# Editing a minibinder against a Clostridium DUF1659 protein

The target is a DUF1659 domain-containing protein from Clostridium.

Target sequence: MAATLTDNKLVIRYKVGVNEAGRDIFKQQTLKNINPEVTDEKLVEISDLVAAVLDYSVAAVRKDQSFALSR

Starting minibinder: SAEALKEFFLETYRIKKEQIRKEVEEEGEEDPEERYRRLAREYLKRNALTYKKVARLLYGPNISFYEEEEDPEGGYRLRFYDDGNPVLVLDVNQ

Predicted structure:
């Protein structure tokens, strides 16, 4: 059985405001089709640059990977 | 790929421009287009070195940039070059 990487994504979630009920409002931006050789350190650097240019609080940074299984 | 990352940061810039336009609309300024252009210009000036880091991440260490204004149209932009080759443009009006 083999697993083949089919998606490699960086997802950045950030706070953009607060609603009338006092709850945080979030938005999310996804970088798709990342070369798997890109290090986690570089992905964090990308997220830091996004935070710097948007002036929003970063709530989460994650890497999402999907694999196809074959017999 | 470098192209996917470039598009990602162009989308990030577009999100910021939209944020500035919403702030201007909420302020109710008498000349909102002039206010937007002033704020967007200030944003680009403040973040030029950050976007230089973005360009270095995309293309390597030999990045330079200029600020450019067009007299007849009042446009403002940052143009980034990789070893003299144009690679990225951030334009207030686009």
């Amino acid at each position: 059985m083999a697993a083949t990487l089919t998606d490699n994504k960086l997802v950045i979630r950030y706070k953009v405001g607060v609603n009338e009920a006092g709850r945080d409002i979030f938005k999310q931006q996804t970088l798709k089709n990342i070369n798997p050789e890109v290090t986690d350190e570089k992905l964090v650097e990308i997220s830091d640059l996004v935070a710097a240019v948007l002036d929003y609080s970063v709530a989460a940074v994650r890497k999402d990977q999907s694999f196809a299984l074959s017999r | 790929s470098a192209e996917a990352l470039k598009e990602f940061f162009l989308e990030t810039y577009r999100i910021k421009k939209e944020q500035i336009r919403k702030e201007v609309e909420e302020e109710g300024e008498e000349d909102p287009e002039e206010r937007y252009r002033r704020l967007a210009r200030e944003y680009l000036k403040r973040n030029a070195l950050t976007y230089k880091k973005v360009a270095r991440l995309l293309y390597g260490p030999n990045i330079s940039f200029y600020e450019e204004e067009e007299d007849p149209e009042g446009g403002y932009r940052l143009r980034f070059y990789d070893d003299g080759n144009p690679v990225l443009v951030l334009d207030v009006n686009q």

Every structure and change in binding described here is a computed prediction, not a measurement.

Design 1. The edit F8→Q alters the binder's first helix, where F8 lies against target I12, Q29, T30, L31, I46 and V50 and forms a backbone hydrogen bond to Q29. Predicted binding after the edit is about the same, so the starting minibinder remains the parent sequence. Q8 retains only target L31, binder F9 loses target I46, and binder K16 gains a salt bridge with target D55. That charge pair may offset the lost packing.

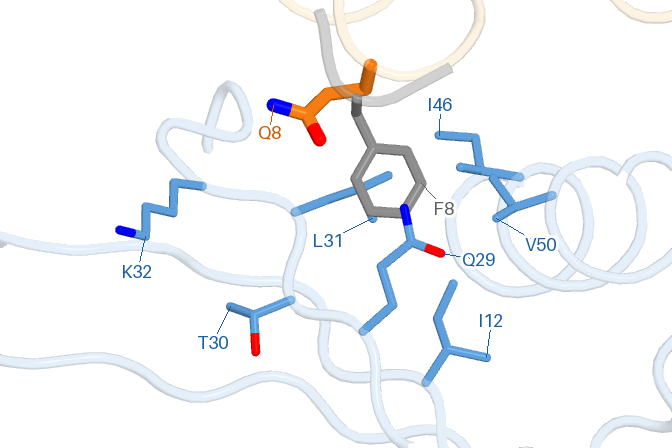
F8→Q, with the old side chain in gray, the new one in orange, and target residues including I12, Q29, L31 and V50 in blue. These views use one predicted model apiece and draw its polar contacts as dashes; the text counts only contacts that most of the models share.

Design 2. L78→F enlarges a residue on the binder's second strand that has no stable contact with the target. In brief, the prediction is far better, and this design becomes the parent sequence. F78 makes no stable contact either, but the first helix sits differently. Binder S1 gains a hydrogen bond to target N33, backbone to backbone, while binder A4 meets target K32 and binder I15 meets target Y56. Binder L5, F8 and F9 all leave target I46. The larger ring may act indirectly, adjusting how the binder presents this helix.

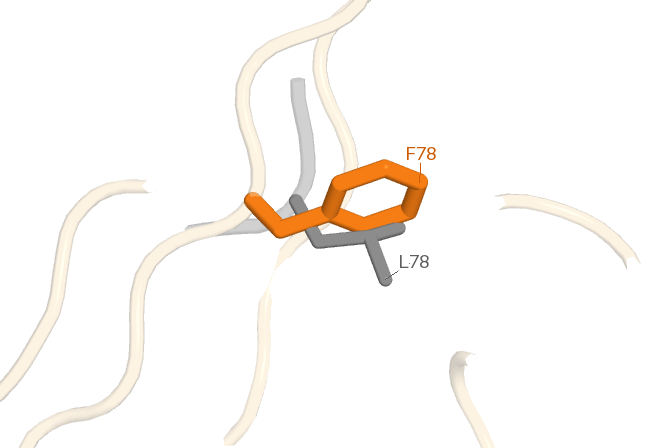
L78→F, with the earlier binder superimposed on the new pose and no target residue near enough to show.

Design 3. L5→K/F8→T/K53→P changes both binder helices. L5 grazes target L31, F8 nestles among target I12, Q29, T30, L31 and V50, and K53 pairs with target E45 while resting on L49. The predicted grip loosens greatly, and the edits are dropped. No reliable bound arrangement emerges from which to read new contacts. Proline may disrupt the second helix, and the other edits remove hydrophobic surface from the first, but their effects cannot be separated.

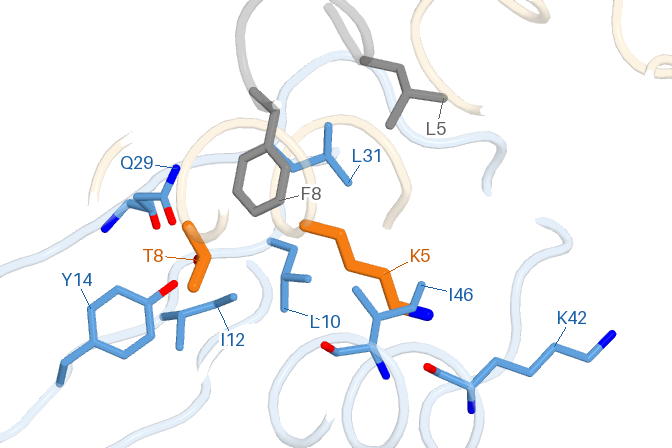
F8→T and L5→K, overlaid on the parent's pose beside target residues including I12, Q29, L31 and I46.

Design 4. P72→L replaces a binder loop proline that makes no lasting target contact. Binding is expected to hold roughly level, and the parent sequence stays. L72 also remains outside the interface. A salt bridge appears between binder E18 and target K27 without evident benefit, perhaps because water competes well for exposed charges.

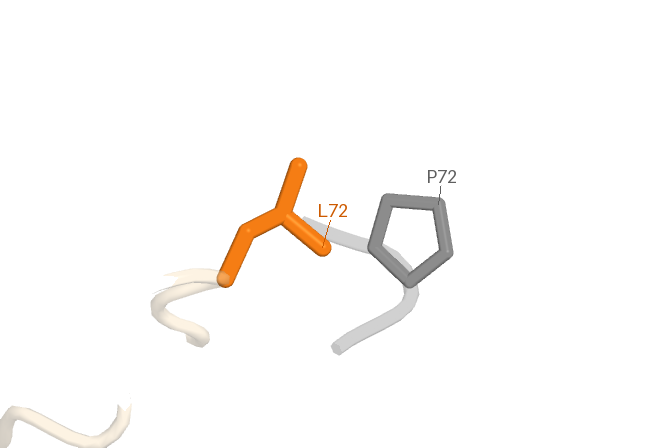
P72→L, with the earlier binder aligned to the new pose and no target residue within drawing range.

Design 5. K22→E/Y59→F/S64→R edits the binder's first helix, second helix and first strand, respectively. None of the old residues consistently touches the target. The modelled interaction benefits, and all three edits enter the parent sequence. The new residues form no consistent contacts either, so the interface does not explain the gain. Redistributed charge or removal of the tyrosine hydroxyl might suit the binder's fold, but no single edit can take the credit.

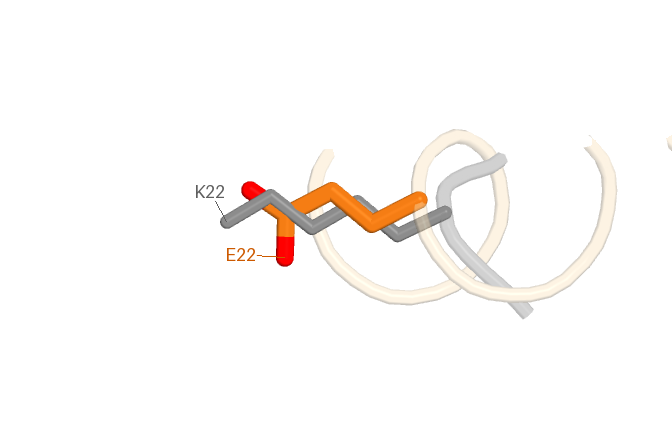
K22→E, with no target residue close enough to appear.

Design 6. E23→K/L39→E/Y66→F also changes one residue in each binder helix and one in the first strand, all without stable target contacts. Grafting these edits onto the parent sequence leaves its predicted grip essentially unchanged, and they are not kept. None of the replacements engages the target, which may be why even a charge reversal and an added charge pass with little net effect.

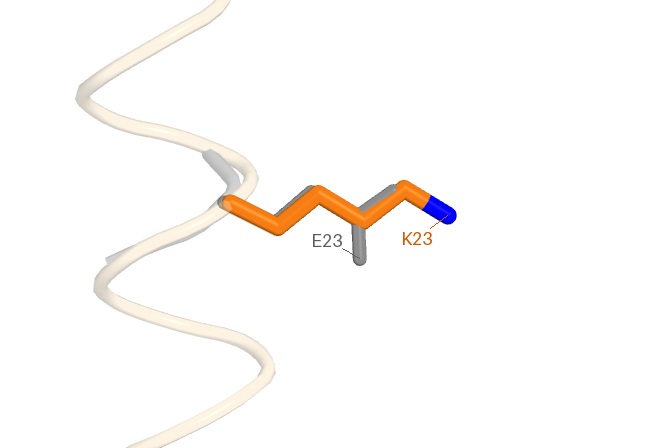
The E23→K site of the triple edit, with no target residue nearby to show.

Design 7. E11→R/L57→F/L58→I changes three binder contact residues. E11, on the first helix, touches target Q29. On the second, L57 lies along target K42, E45 and I46, and L58 meets target L31 and I46. Predicted binding is far weaker, and the parent sequence stands. R11 forms a hydrogen bond to the backbone of target T30 and F57 keeps the leucine's partners, but I58 loses both of its own. Binder F8 also loses target I12, binder I15 loses target Q29, and the salt bridge from binder K53 to target E45 breaks. Isoleucine branches closer to the backbone than leucine and may fit poorly here, although the other edits could share the blame.

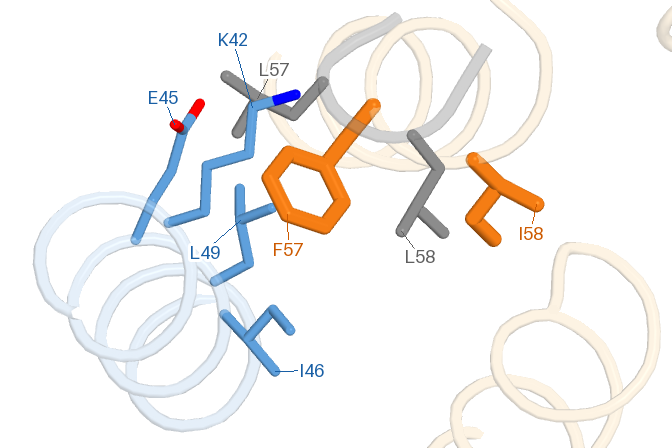
L57→F and L58→I near target K42, E45, I46 and L49, with the earlier binder superimposed on the new pose.

Design 8. E23→K now appears alone, reversing the charge of a glutamate on the binder's first helix that has no regular target partner. In a word, the prediction is neutral, and the edit is not retained. K23 finds no partner either, suggesting that the sign of this charge matters little to the target.

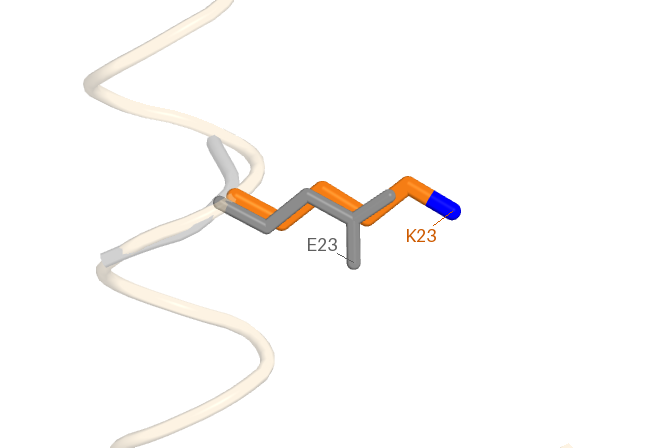
E23→K alone, with no target residue in drawing range.

Design 9. P72→L returns, this time in a parent sequence carrying K22→E/Y59→F/S64→R. The binder's loop proline still has no lasting target contact. The modelled grip loosens, so proline stays. L72 remains off the interface, and the contacts do not account for the decline. Proline's rigidity may help the loop, but since the edit is neutral in design 4, any such benefit would depend on the surrounding sequence.

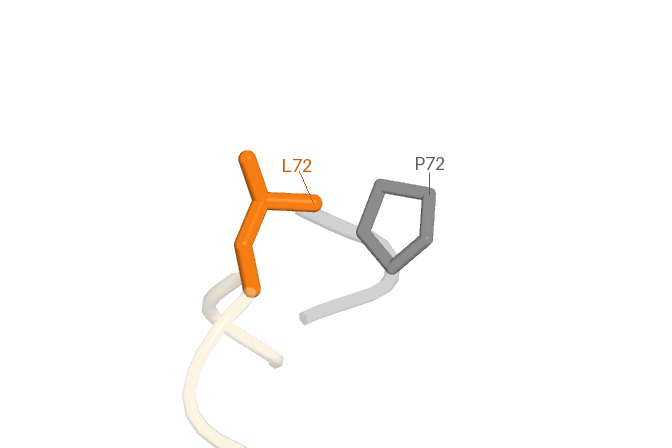
P72→L, with the earlier binder overlaid on the new pose and no target residue near enough to include.

Design 10. R79→A removes a long, charged side chain from the binder's second strand, where it has no persistent target contact. Binding is expected to hold about steady, and the parent sequence is unchanged. A79 adds no contact. Although it adjoins the influential position 78, the arginine seems dispensable, possibly because neighboring side chains on a strand point in opposite directions.

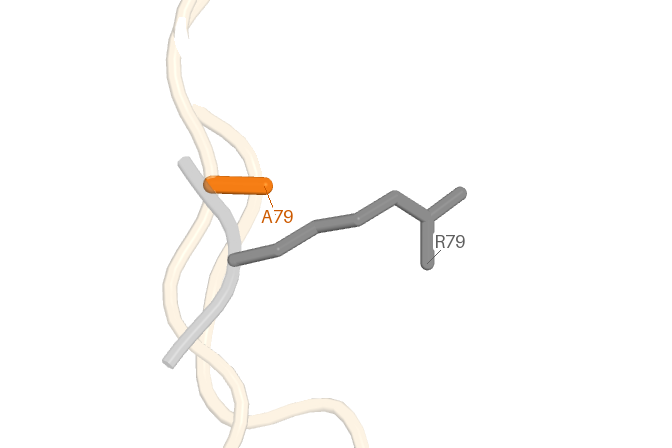
R79→A, too far from the target for any of its residues to be shown.

Design 11. L58→N puts a polar amide in place of the leucine on the binder's second helix that touches target L31 and I46. The predicted interaction suffers severely, and the edit is discarded. The variant cannot be placed on the target with confidence. Because asparagine is only somewhat smaller than leucine, this single edit suggests that the two aliphatic target residues need a nonpolar partner.

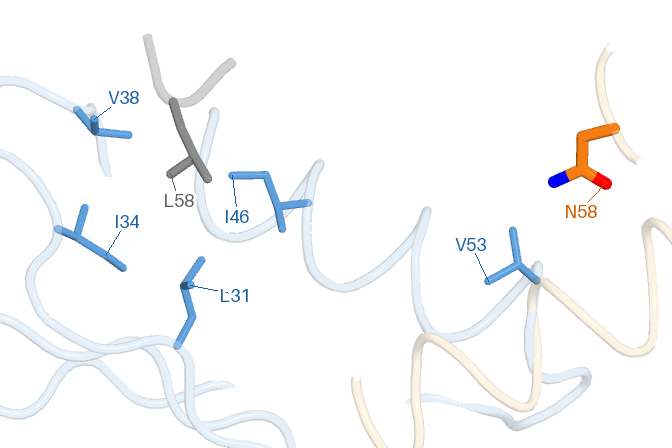
L58→N, placed on the parent's pose with target L31, I34, V38, I46 and V53.

Design 12. S1→N/A4→L/L57→V alters the binder's amino-terminal end and second helix. S1 shares a backbone hydrogen bond with target N33, A4 touches target K32, and L57 spans target K42, E45 and I46. Adding these edits to the parent sequence greatly loosens its predicted grip, and none is kept. N1 loses the hydrogen bond, L4 shifts to target N33, and V57 no longer reaches target E45. Binder F8 and I15 also lose target T30 and Q29, respectively. Extra bulk at position 4 may displace the first helix while valine covers less of the target helix, but neither effect is isolated.

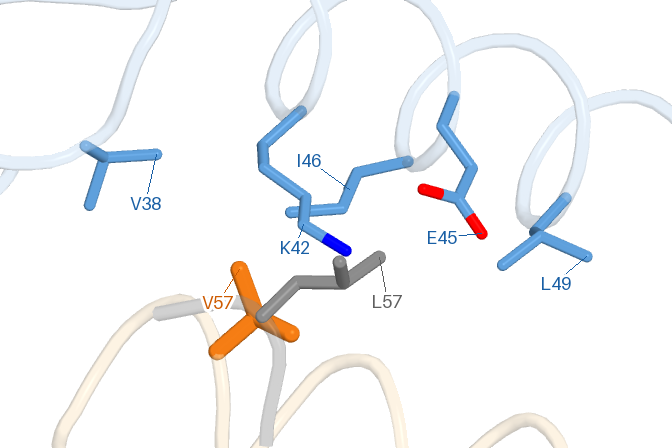
L57→V beside target V38, K42, E45, I46 and L49.

Design 13. F8→R replaces the ring on the binder's first helix that contacts target I12, Q29, T30, L31 and V50. Computed binding is far weaker, so phenylalanine stays. No dependable bound pose is found. A long, charged side chain probably suits this largely hydrophobic patch poorly. Uncharged glutamine is tolerated in design 1, albeit in a different parent sequence, so loss of the ring alone may not be the cause.

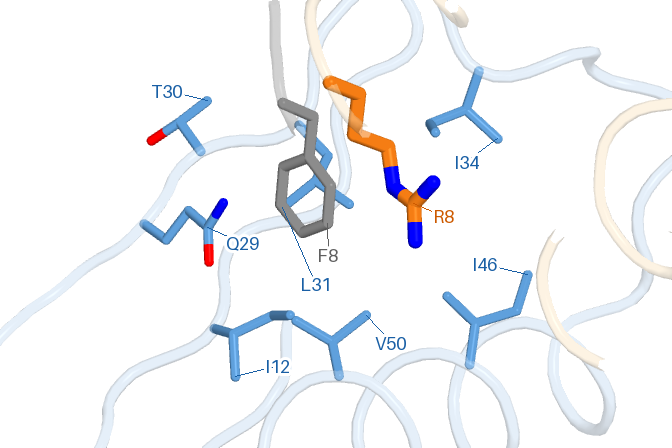
F8→R among target residues including I12, Q29, L31 and V50.

Design 14. Y43→R/K53→R/L58→S runs along the binder's second helix. Y43 rests on target V53, K53 pairs with target E45 and touches L49, and L58 contacts target L31 and I46. Summed up, the prediction is far worse, and the parent sequence is retained. R53 preserves both of the lysine's interactions, but R43 disengages and S58 only brushes the leucine's partners. Binder I15 and V54 also lose target Q29 and I46, respectively. Reduced hydrophobic packing is a likely cause, consistent with design 11, though each edit's share is unknown.

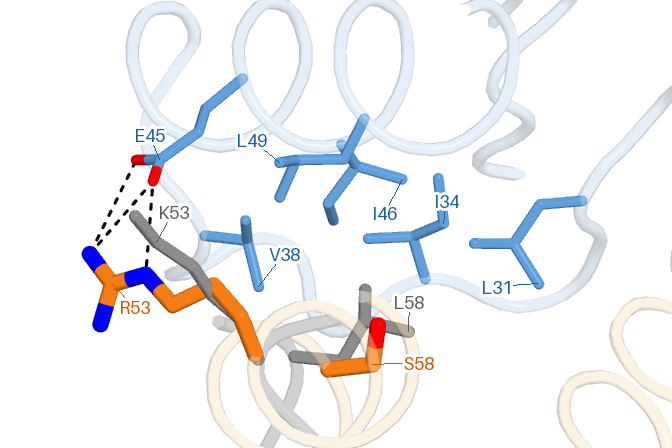
L58→S and K53→R with target residues including L31, E45, I46 and L49.

Design 15. L58→H introduces a polar ring where the binder's leucine meets target L31 and I46. The predicted grip loosens, and the edit is set aside. H58 keeps target L31 but exchanges I46 for I34. The penalty is smaller than with asparagine, perhaps because the ring still offers some packing surface, while matching these aliphatic neighbors less well than leucine does.

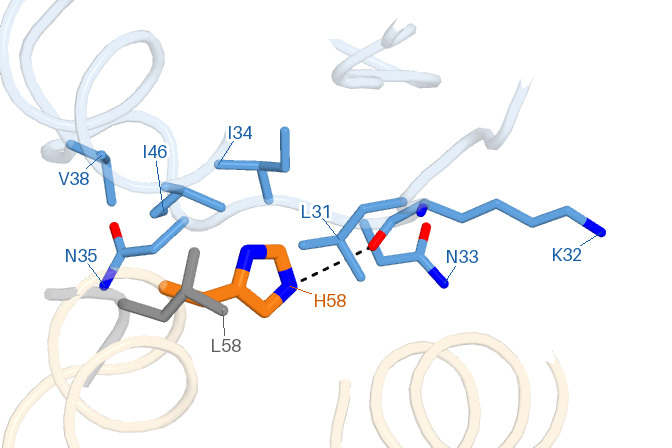
L58→H near target residues including L31, I34, V38 and I46.

Design 16. F8→L/L57→V/L58→V shrinks three binder side chains while keeping them hydrophobic. F8 covers target I12, Q29 to L31, and V50; L57 meets target K42, E45 and I46; and L58 touches target L31 and I46. Binding is expected to fall sharply, and the edits are not carried forward. L8 retains only target L31 and V50, V57 loses target E45, and V58 merely grazes target I46. Binder T12 gains target V50, but binder S1, A4 and I15 lose target N33, K32 and Q29, respectively. Taken together, the edits suggest that hydrophobic character is insufficient without the size to reach the target.

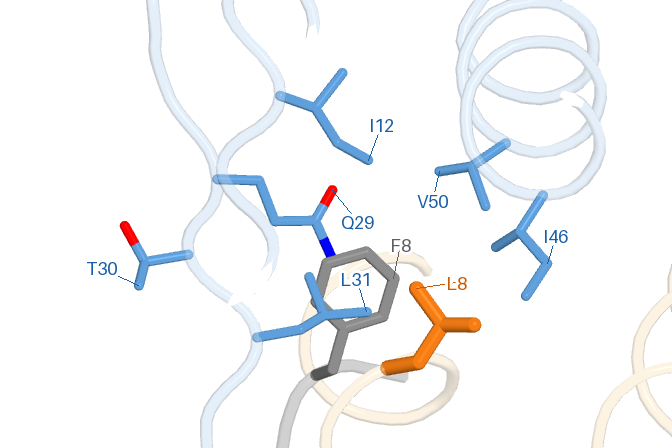
F8→L with target I12, Q29, T30, L31, I46 and V50.

Design 17. L5→R/Q19→N/T50→L involves both binder helices. L5 lightly touches target L31, Q19 lies against target Y56 and forms hydrogen bonds to it and to the backbone of L54, and T50 contacts target L49 and V53. The modelled interaction suffers, so the parent sequence stays. R5 still skims target L31, N19 loses both hydrogen bonds and scarcely reaches target Y56, and L50 sits against target A52 and V53. Elsewhere, binder T12 gains target V50, while target V53 gains a contact with binder Y51 and a hydrogen bond from binder Y43 to its backbone, but loses binder N47. The salt bridges from binder K16 and K53 to target D55 and E45 disappear. The lost polar interactions may outweigh the gains, although no edit is tested alone.

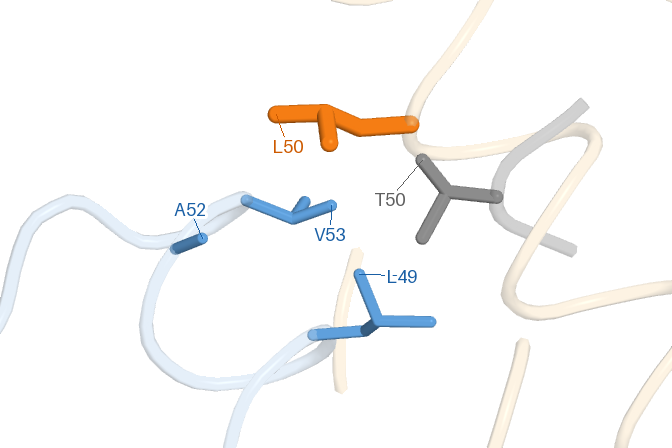
T50→L beside target L49, A52 and V53.

The best design overall is design 5, which carries K22→E/Y59→F/S64→R/L78→F. It has a confidently modelled interface and is predicted to bind far better than the starting minibinder.

Final sequence: SAEALKEFFLETYRIKKEQIREEVEEEGEEDPEERYRRLAREYLKRNALTYKKVARLLFGPNIRFYEEEEDPEGGYRFRFYDDGNPVLVLDVNQ

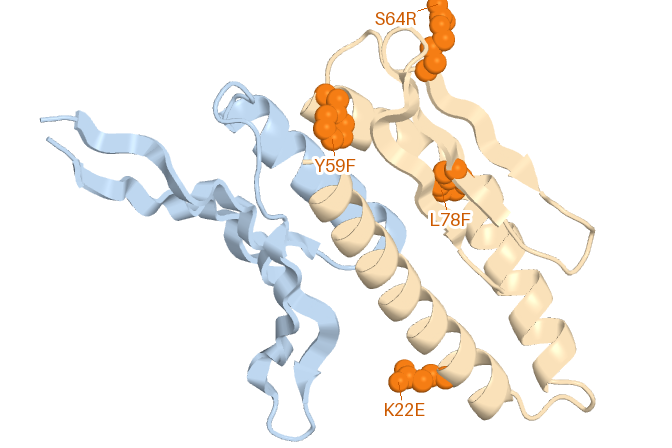
The final complex, with the target in pale blue, the binder in pale orange, and side chains that differ from the start as orange spheres.

Against this target, the predictions favor two helices that cover a hydrophobic surface and make polar contacts at its edges. On the binder's first helix, they favor an uncharged residue at position 8, where phenylalanine makes the broadest contact, around target I12, L31 and V50. Binder I15 supplies nonpolar packing against target L54 and Y56. Binder S1, T12 and Q19 form hydrogen bonds to target N33, Q29 and Y56, respectively, and binder K16 pairs with target D55, though these roles are not tested individually.

On the binder's second helix, the clearest preference is for leucine at position 58, against target L31 and I46. The best design also sets nonpolar V54 and L57 against target I46, places Y43, N47 and T50 around target V53, and holds a positive charge at position 53 opposite target E45. The predictions disfavor arginine at binder position 8, polar residues at 58, and shrinking positions 8, 57 and 58 together. They favor keeping this contact face and refining the binder away from it, with phenylalanine at 78 and the combination of E22, F59 and R64.